A protein surface that mixes charged, polar and aromatic side chains poses an awkward problem: a binder has to cover the greasy parts while finding partners for the polar groups it takes out of water. The surface here belonged to a DUF4251 domain-containing protein from Chitinophaga, and the binder was a nanobody. All structures and binding effects below were predicted by computer, and none was measured at the bench.

Target sequence: MKQLLLTTLMGVFSLTTLAQQKTNLAKLQFDELAAKVLQGITGVRQGKLYDLPNMLSYGIDNKGVLLFDRYAPPHVELLAYNEKVAGFGFRIMSYAFQQEIKDYLEDHYALKLADSSRWGKQYTYADSQVTINFQAVPETDFKQGRSGYLDIKTSTLTKAIAVQEEKYKKVHR

Starting nanobody: QVQLQESGGGLVQAGGSLRLSCAASGNFTLINYMGWYRQAPGKEREFVAAIYLFGETDYADSVKGRFTISRDNAKNTVYLQMNSLKPEDTAVYYCASGNGKYWGQGTQVTVSS

Computed backbone of the complex, before any changes:
């Protein structure tokens, strides 16, 4: 039985073994090289956000290998600044996972409720190392096609983005 | 302190197309996401489409395949391309931030048969 399985499933065994390592984004080290985190991940689309020098974004159609705590987003954006991981972001596709992520963030950060309305709540956190933006939507809104949203970025990247936005304001007017 | 201004609404025949624009100013970033909502007379305001910072999108089922949301980061502008318009799409269209704190004034779209 096992020998027969090994013979016919050698390709399957190899594929399943190699493909099933998982990365928990909630514990990702921001001093890690982006290339190392992306190693072995297929279907990555490289792009740029806000025409910011030294920043690249990597859009990933996630096959369950990138998690935030217990949640596997179907799409993950990984942000690199100066070739190192500097952030990530994703949509939250269910109310249950939105509540689990909210609980995780509250256990690890002093989230501030920045805005609240019938259309959703925005929570933020910032310190010298990281910034967090968490958008929670009402439970009924998931059936209406809306999603929750989370991003976490280094404060260095957040500051660099802010500088670039001020340059856009000068040119835009 | 985000200001939103819609444009591009108007009168169009069924089957036609319109492109709405939403210019954002102030402390921009389109921080969480930006979206389009609409309100027909006598109805509740409803979700139409959203675009997230990283280019991911959400659509209401009623507009999937006909409407496309996009953004131009250089212009701090979000667009709604509306194709194959139907009389049922007649509404005031609003641009909004994802948390519903900032809303534009709305732009009228009227689709005649």
């Amino acid at each position: 039985m096992k020998q027969l399985l090994l013979t016919t499933l050698m390709g399957v065994f190899s594929l399943t073994t190699l493909a099933q390592q998982k990365t928990n984004l909630a514990k990702l080290q921001f001093d890690e090289l982006a290339a190392k985190v992306l190693q072995g991940i297929t279907g990555v689309r490289q792009g740029k956000l806000y025409d910011l020098p030294n920043m690249l974004s990597y859009g990933i159609d996630n096959k369950g290998v990138l998690l935030f705590d217990r949640y596997a987003p179907p799409h993950v954006e990984l942000l690199a600044y100066n070739e190192k991981v500097a952030g990530f972001g994703f949509r939250i596709m269910s109310y249950a996972f939105q509540q689990e992520i909210k609980d995780y963030l509250e256990d690890h950060y002093a989230l501030k409720l920045a805005d609240s309305s019938r259309w959703g709540k925005q929570y933020t956190y910032a310190d010298s190392q990281v910034t967090i933006n968490f958008q929670a939507v009402p439970e009924t809104d998931f059936k209406q096609g809306r999603s929750g949203y989370l991003d976490i970025k280094t404060s260095t990247l957040t500051k660099a983005i802010a500088v670039q936005e001020e340059k856009y304001k000068k040119v835009h007017r | 302190q985000v200001q939103l201004q819609e444009s591009g609404g108007g009168l169009v025949q069924a089957g036609g197309s319109l492109r709405l624009s939403c210019a954002a100013s102030g402390n921009f970033t389109l921080i969480n996401y930006m979206g389009w909502y609409r309100q027909a007379p006598g109805k509740e305001r409803e979700f139409v489409a959203a675009i997230y910072l990283f280019g991911e999108t959400d659509y209401a089922d009623s507009v999937k395949g006909r409407f496309t949301i996009s953004r131009d980061n250089a212009k701090n502008t979000v667009y709604l391309q509306m194709n194959s318009l139907k009389p049922e799409d007649t509404a005031v269209y609003y641009c909004a931030s994802g948390n519903g704190k900032y809303w534009g004034q709305g732009t009228q779209v009227t689709v005649s048969s």

Numbering runs sequentially along each chain, without an antibody scheme. Each design carried one replacement in the nanobody and was compared with the reference, meaning the best design up to that point.

The first design changed isoleucine 31 to phenylalanine in CDR1, and computed binding went down. Ile31 had only grazed the target's Asn133, Tyr149 and Asp151, and with Phe31 the complex could not be modelled reliably. A rigid ring may have been too bulky there, but no contacts were available to test that idea.

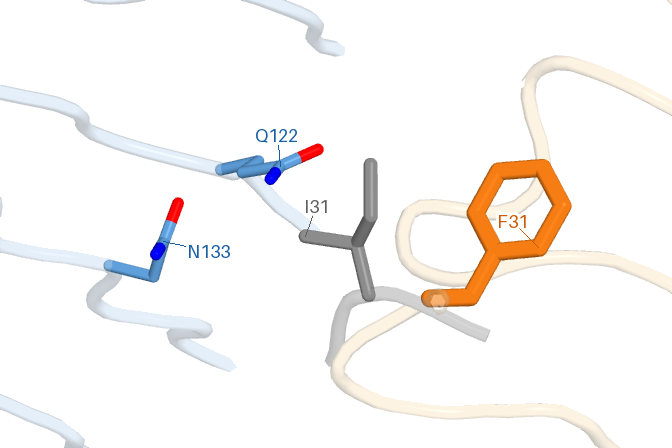
Isoleucine 31 to phenylalanine near the target's Gln122 and Asn133, with the old side chain gray, the new one orange and target residues blue. Throughout, dashed lines are the polar contacts of just the one model drawn; the text follows the consensus of the predictions, so the two can differ.

Changing asparagine 99 to leucine in CDR3 was predicted to be helpful. Asn99 had hydrogen bonded to the target's Asp115 and Gln122. Leu99 gave up those bonds, kept the backbone hydrogen bond to Ser117, and lay against Gly120, Lys121, Gln122 and Gln135. Even polar residues offer backbone and methylene surface, and covering it was probably worth more than hydrogen bonds that water could also supply. This design became the reference.

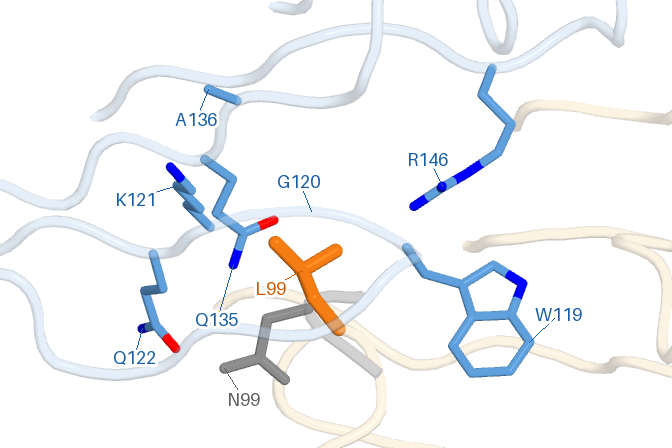
Asparagine 99 to leucine, with target residues including Gly120, Lys121, Gln122 and Gln135.

With asparagine 32 changed to phenylalanine in CDR1, the design was inferior by the score. Asn32 had rested against the target's Asn133 and hydrogen bonded to it, whereas Phe32 found no lasting partner. A new hydrogen bond from the backbone of framework Asn73 to the target's Tyr168 suggested that the nanobody had shifted.

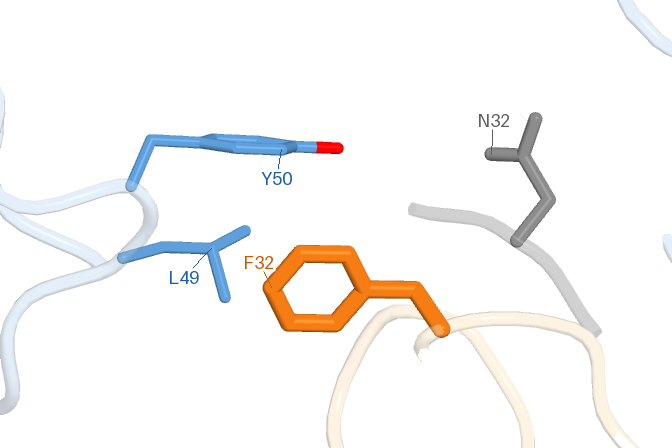
Asparagine 32 to phenylalanine near the target's Leu49 and Tyr50, with the old binder laid onto the new pose.

Replacing asparagine 32 with tyrosine was expected to give a much weaker binder. Although tyrosine can hydrogen bond, no trustworthy pose emerged to replace the one pairing Asn32 with the target's Asn133. Taken together, the two aromatic replacements implied that this position suited a compact polar side chain, and Asn32 stayed.

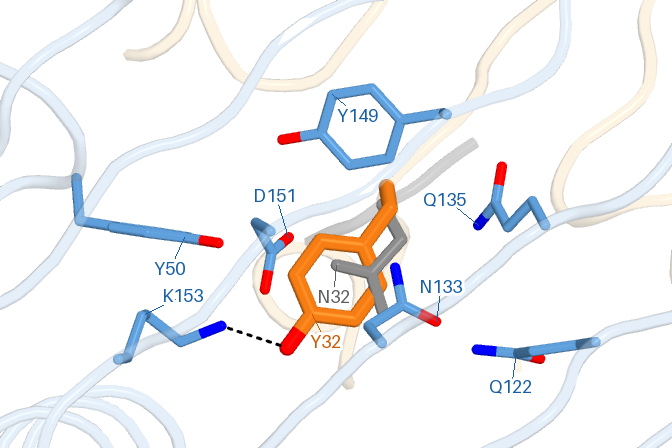
Asparagine 32 to tyrosine, with target residues including Asn133, Gln135, Tyr149 and Asp151.

When glycine 100 was changed to tyrosine in CDR3, computed binding fell sharply. Gly100 had been in only faint contact with the target's Ser117, and the Tyr100 complex had no dependable arrangement. A glycine can matter without touching much, because it fits tight spaces and allows backbone angles that other residues resist.

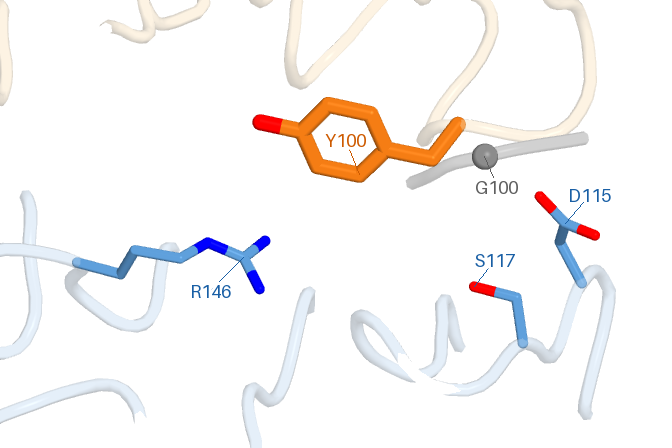
Glycine 100 to tyrosine, laid onto the earlier design's pose beside the target's Asp115, Ser117 and Arg146.

Changing glutamate 56 to aspartate in CDR2 was predicted to be very harmful. Both acids touched the target's His75 and Arg91 and formed a salt bridge with Arg91, so the local contacts did not explain the drop. Elsewhere, the nanobody's Tyr52 lost its hydrogen bond to the Ser147 backbone, and Leu99 came away from Gly120 and Lys121. Keeping the salt bridge with a shorter side chain may have pulled the nanobody out of position.

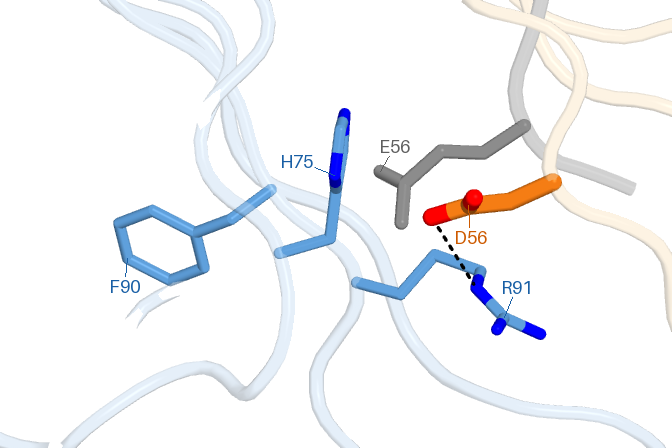
Glutamate 56 to aspartate, with the target's His75, Phe90 and Arg91.

The next design changed glycine 100 to alanine and was expected to be a weaker binder. In place of glycine's slight contact with Ser117, the new methyl group pressed on the target's Trp119. That would ordinarily look like a gain, so the cost presumably lay in crowding or in the shape of CDR3.

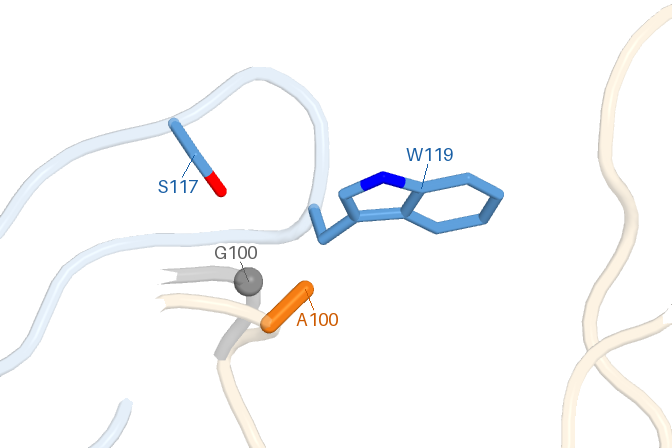
Glycine 100 to alanine, beside the target's Ser117 and Trp119.

Changing glycine 100 to threonine gave a design far inferior by the score. Thr100 touched the target's Trp119 and hydrogen bonded to Ser117, but neighbouring Leu99 lost its own backbone bond to that serine. The branched side chain seemed to win its contacts by disturbing the loop that carried it.

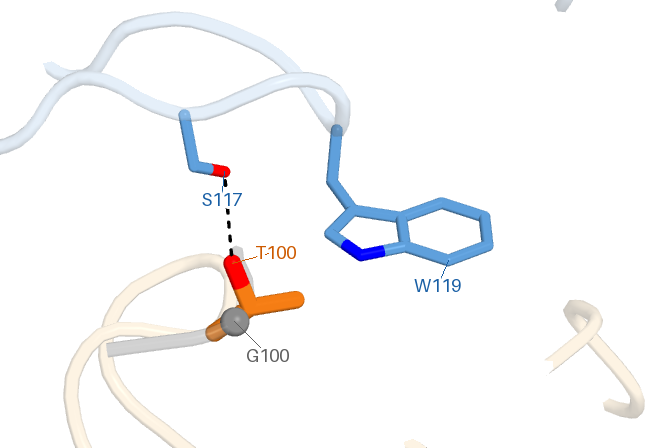
Glycine 100 to threonine, beside the target's Ser117 and Trp119.

Replacing aspartate 58 with arginine in CDR2 sent computed binding steeply down. Asp58 had formed a salt bridge with the target's Arg91, rested against Arg146, and hydrogen bonded to both the side chain and backbone of Ser147. The Arg58 complex could not be placed with confidence. A long positive side chain beside those target arginines would probably be repelled, and it could not accept hydrogen bonds as the carboxylate had.

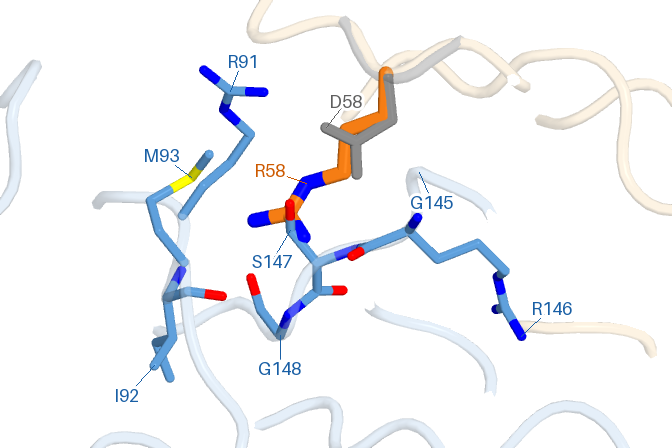
Aspartate 58 to arginine, laid onto the earlier design's pose near the target's Arg91, Gly145, Arg146 and Ser147.

Changing tyrosine 52 to tryptophan, also in CDR2, was predicted to be strongly harmful. Trp52 still lay against the target's Arg91 and Tyr149, but lacked the tyrosine's hydrogen bond to the Ser147 backbone, and Leu99 slipped off Lys121 and Gln122. The nanobody gained contacts from Thr29 to Ala162 and from Asn32 to Tyr149, plus a salt bridge from Lys101 to Asp115. These did not compensate, perhaps because the larger ring had unsettled the overall fit.

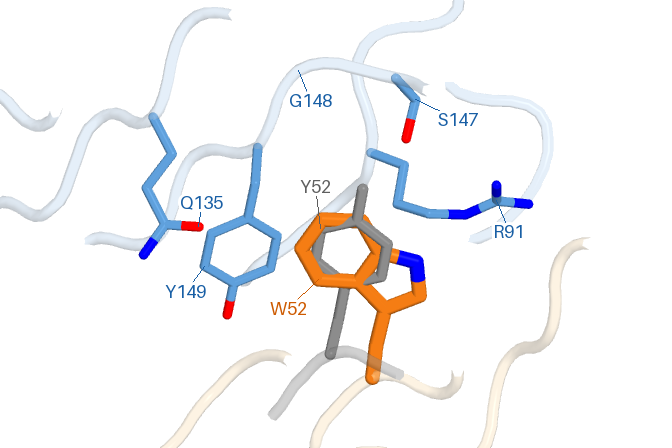
Tyrosine 52 to tryptophan, with target residues including Arg91, Ser147 and Tyr149.

With tyrosine 52 changed to leucine, the nanobody was expected to be a far weaker binder. No credible pose remained. Leucine has neither the flat ring that had met the target's Arg91 and Tyr149 nor a hydroxyl for Ser147. Alongside the tryptophan result, this suggested that the position needed tyrosine's particular shape and hydrogen bond.

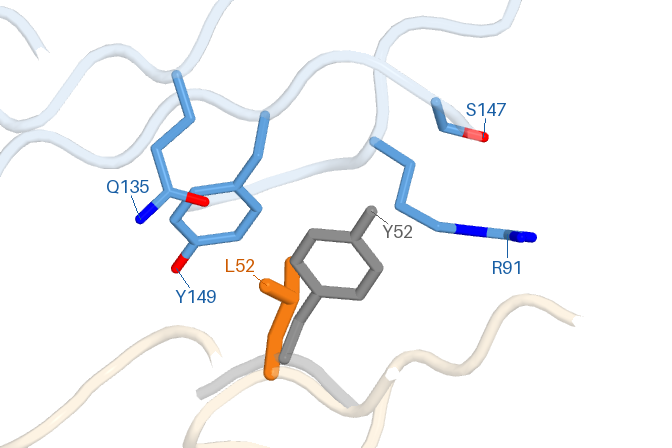
Tyrosine 52 to leucine, laid onto the earlier design's pose with the target's Arg91, Gln135, Ser147 and Tyr149.

Changing glycine 100 to leucine lowered computed binding greatly. The model with Gly100 lightly touching the target's Ser117 gave way to one too uncertain to interpret. Alanine had carried a cost and threonine, leucine and tyrosine a larger one, which fitted a position with little tolerance for any side chain. The Leu99 design was still the reference.

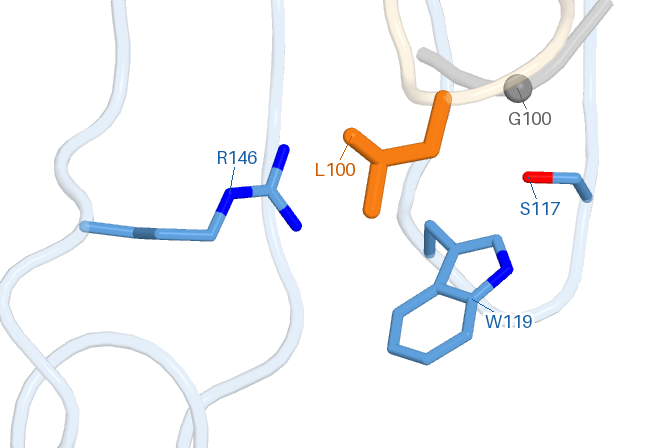
Glycine 100 to leucine, near the target's Ser117, Trp119 and Arg146.

Replacing leucine 53 with serine in CDR2 made the design superior by the score. Leu53 had leaned on the target's loop residues Leu49 and Tyr50, while Ser53 only brushed them and Tyr149. Reduced contact did not itself explain the gain, though a small polar residue may have let CDR2 settle more comfortably. Ser53 joined Leu99 in the new reference.

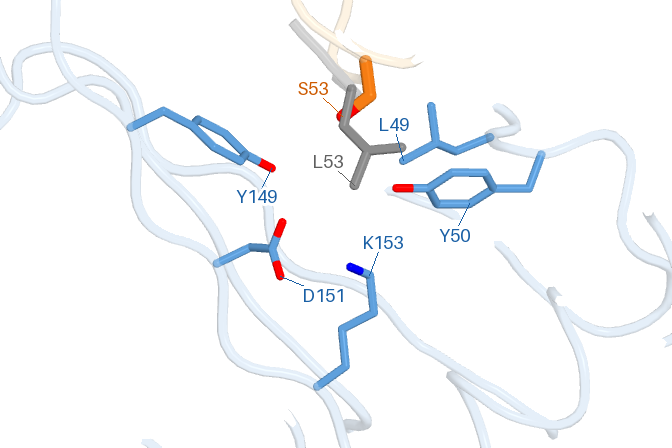
Leucine 53 to serine, with the target's Leu49, Tyr50, Tyr149, Asp151 and Lys153.

Changing threonine 29 to serine in CDR1 was predicted to be harmless, leaving binding about the same. Thr29 had scarcely reached Glu165 on a target helix, and Ser29 hydrogen bonded to it. Such a bond at the margin of an interface probably did little more than replace one with water. The reference kept Thr29.

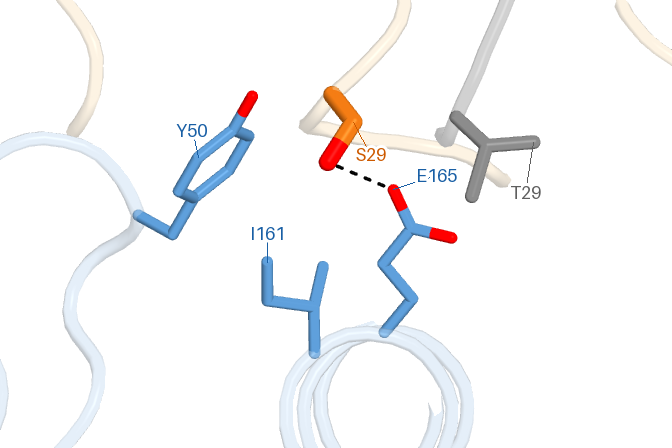
Threonine 29 to serine, with the target's Tyr50, Ile161 and Glu165.

When glutamate 56 was changed to phenylalanine, computed binding went up. The salt bridge to the target's Arg91 disappeared, but the ring kept contact with His75 and Arg91 and spread over Val76, Glu77, Gly89, Phe90 and Tyr149. The nanobody's Tyr52 gave up its contact with Arg91, and Phe54 no longer lay against Tyr149. Glycine leaves a hollow on a sheet that a ring can occupy, and arginine can stack against an aromatic face. Given the aspartate result, reach and coverage seemed to matter more here than charge. Phe56 was carried into the reference.

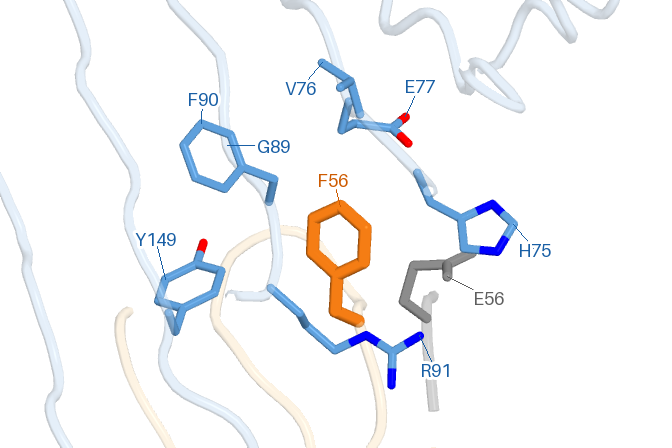
Glutamate 56 to phenylalanine, with the target's His75, Val76, Glu77, Gly89, Phe90, Arg91 and Tyr149.

Changing phenylalanine 54 to tyrosine in CDR2 was predicted to be harmful. Both rings sat among the target's Leu49, Glu77, Leu79, Phe88, Gly89, Asp151 and Lys153. Tyr54 added a hydrogen bond to Asp151 but lost the backbone bond to Tyr149. Ser53, which in the reference now hydrogen bonded to Asp151 and through its backbone to Tyr50, lost both links. Phe56 also left Val76, although Tyr52 regained Arg91. The added hydroxyl appeared to displace a better arrangement of the loop.

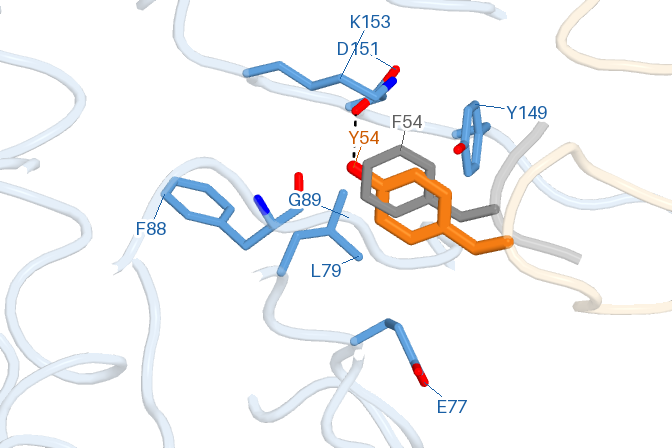
Phenylalanine 54 to tyrosine, with the target's Glu77, Leu79, Phe88, Gly89, Tyr149, Asp151 and Lys153.

The best design overall therefore combined asparagine 99 to leucine, leucine 53 to serine and glutamate 56 to phenylalanine. It was expected to be a much stronger binder than the starting nanobody, and its interface was modelled with confidence.

Final nanobody: QVQLQESGGGLVQAGGSLRLSCAASGNFTLINYMGWYRQAPGKEREFVAAIYSFGFTDYADSVKGRFTISRDNAKNTVYLQMNSLKPEDTAVYYCASGLGKYWGQGTQVTVSS

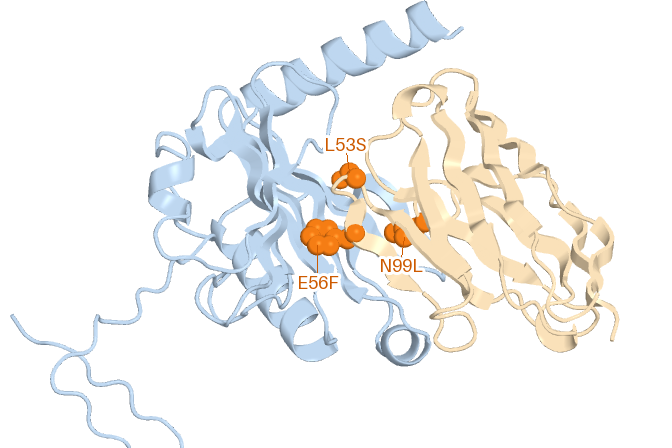
The whole final complex, with the target pale blue, the binder pale orange and the side chains that differ from the start as orange spheres.

Against this target, the predictions favored an interface carried largely by CDR2. They preferred phenylalanines at binder positions 54 and 56 to cover the strands around the target's Gly89, with a small polar serine between Tyr52 and Phe54 that ended up hydrogen bonded to the target's Tyr149 and Asp151. Tyrosine at 52 and aspartate at 58 served the target's Ser147, with the acid also pairing with Arg91. In CDR3 they favored a nonpolar leucine at 99 against the target's Gly120 to Gln122, followed by glycine at 100. The nanobody's Tyr33, Tyr37, Arg45 and Phe47 supported the interface around the target's Gln135, Trp119 and Arg146, but were never varied.

The predictions argued against rings at binder positions 31 and 32, a hydroxyl on the ring at 54, a shorter acid at 56, a positive charge at 58 and every side chain tried at 100. A new hydrogen bond or contact was not enough on its own, especially when it cost the neighbouring residues theirs.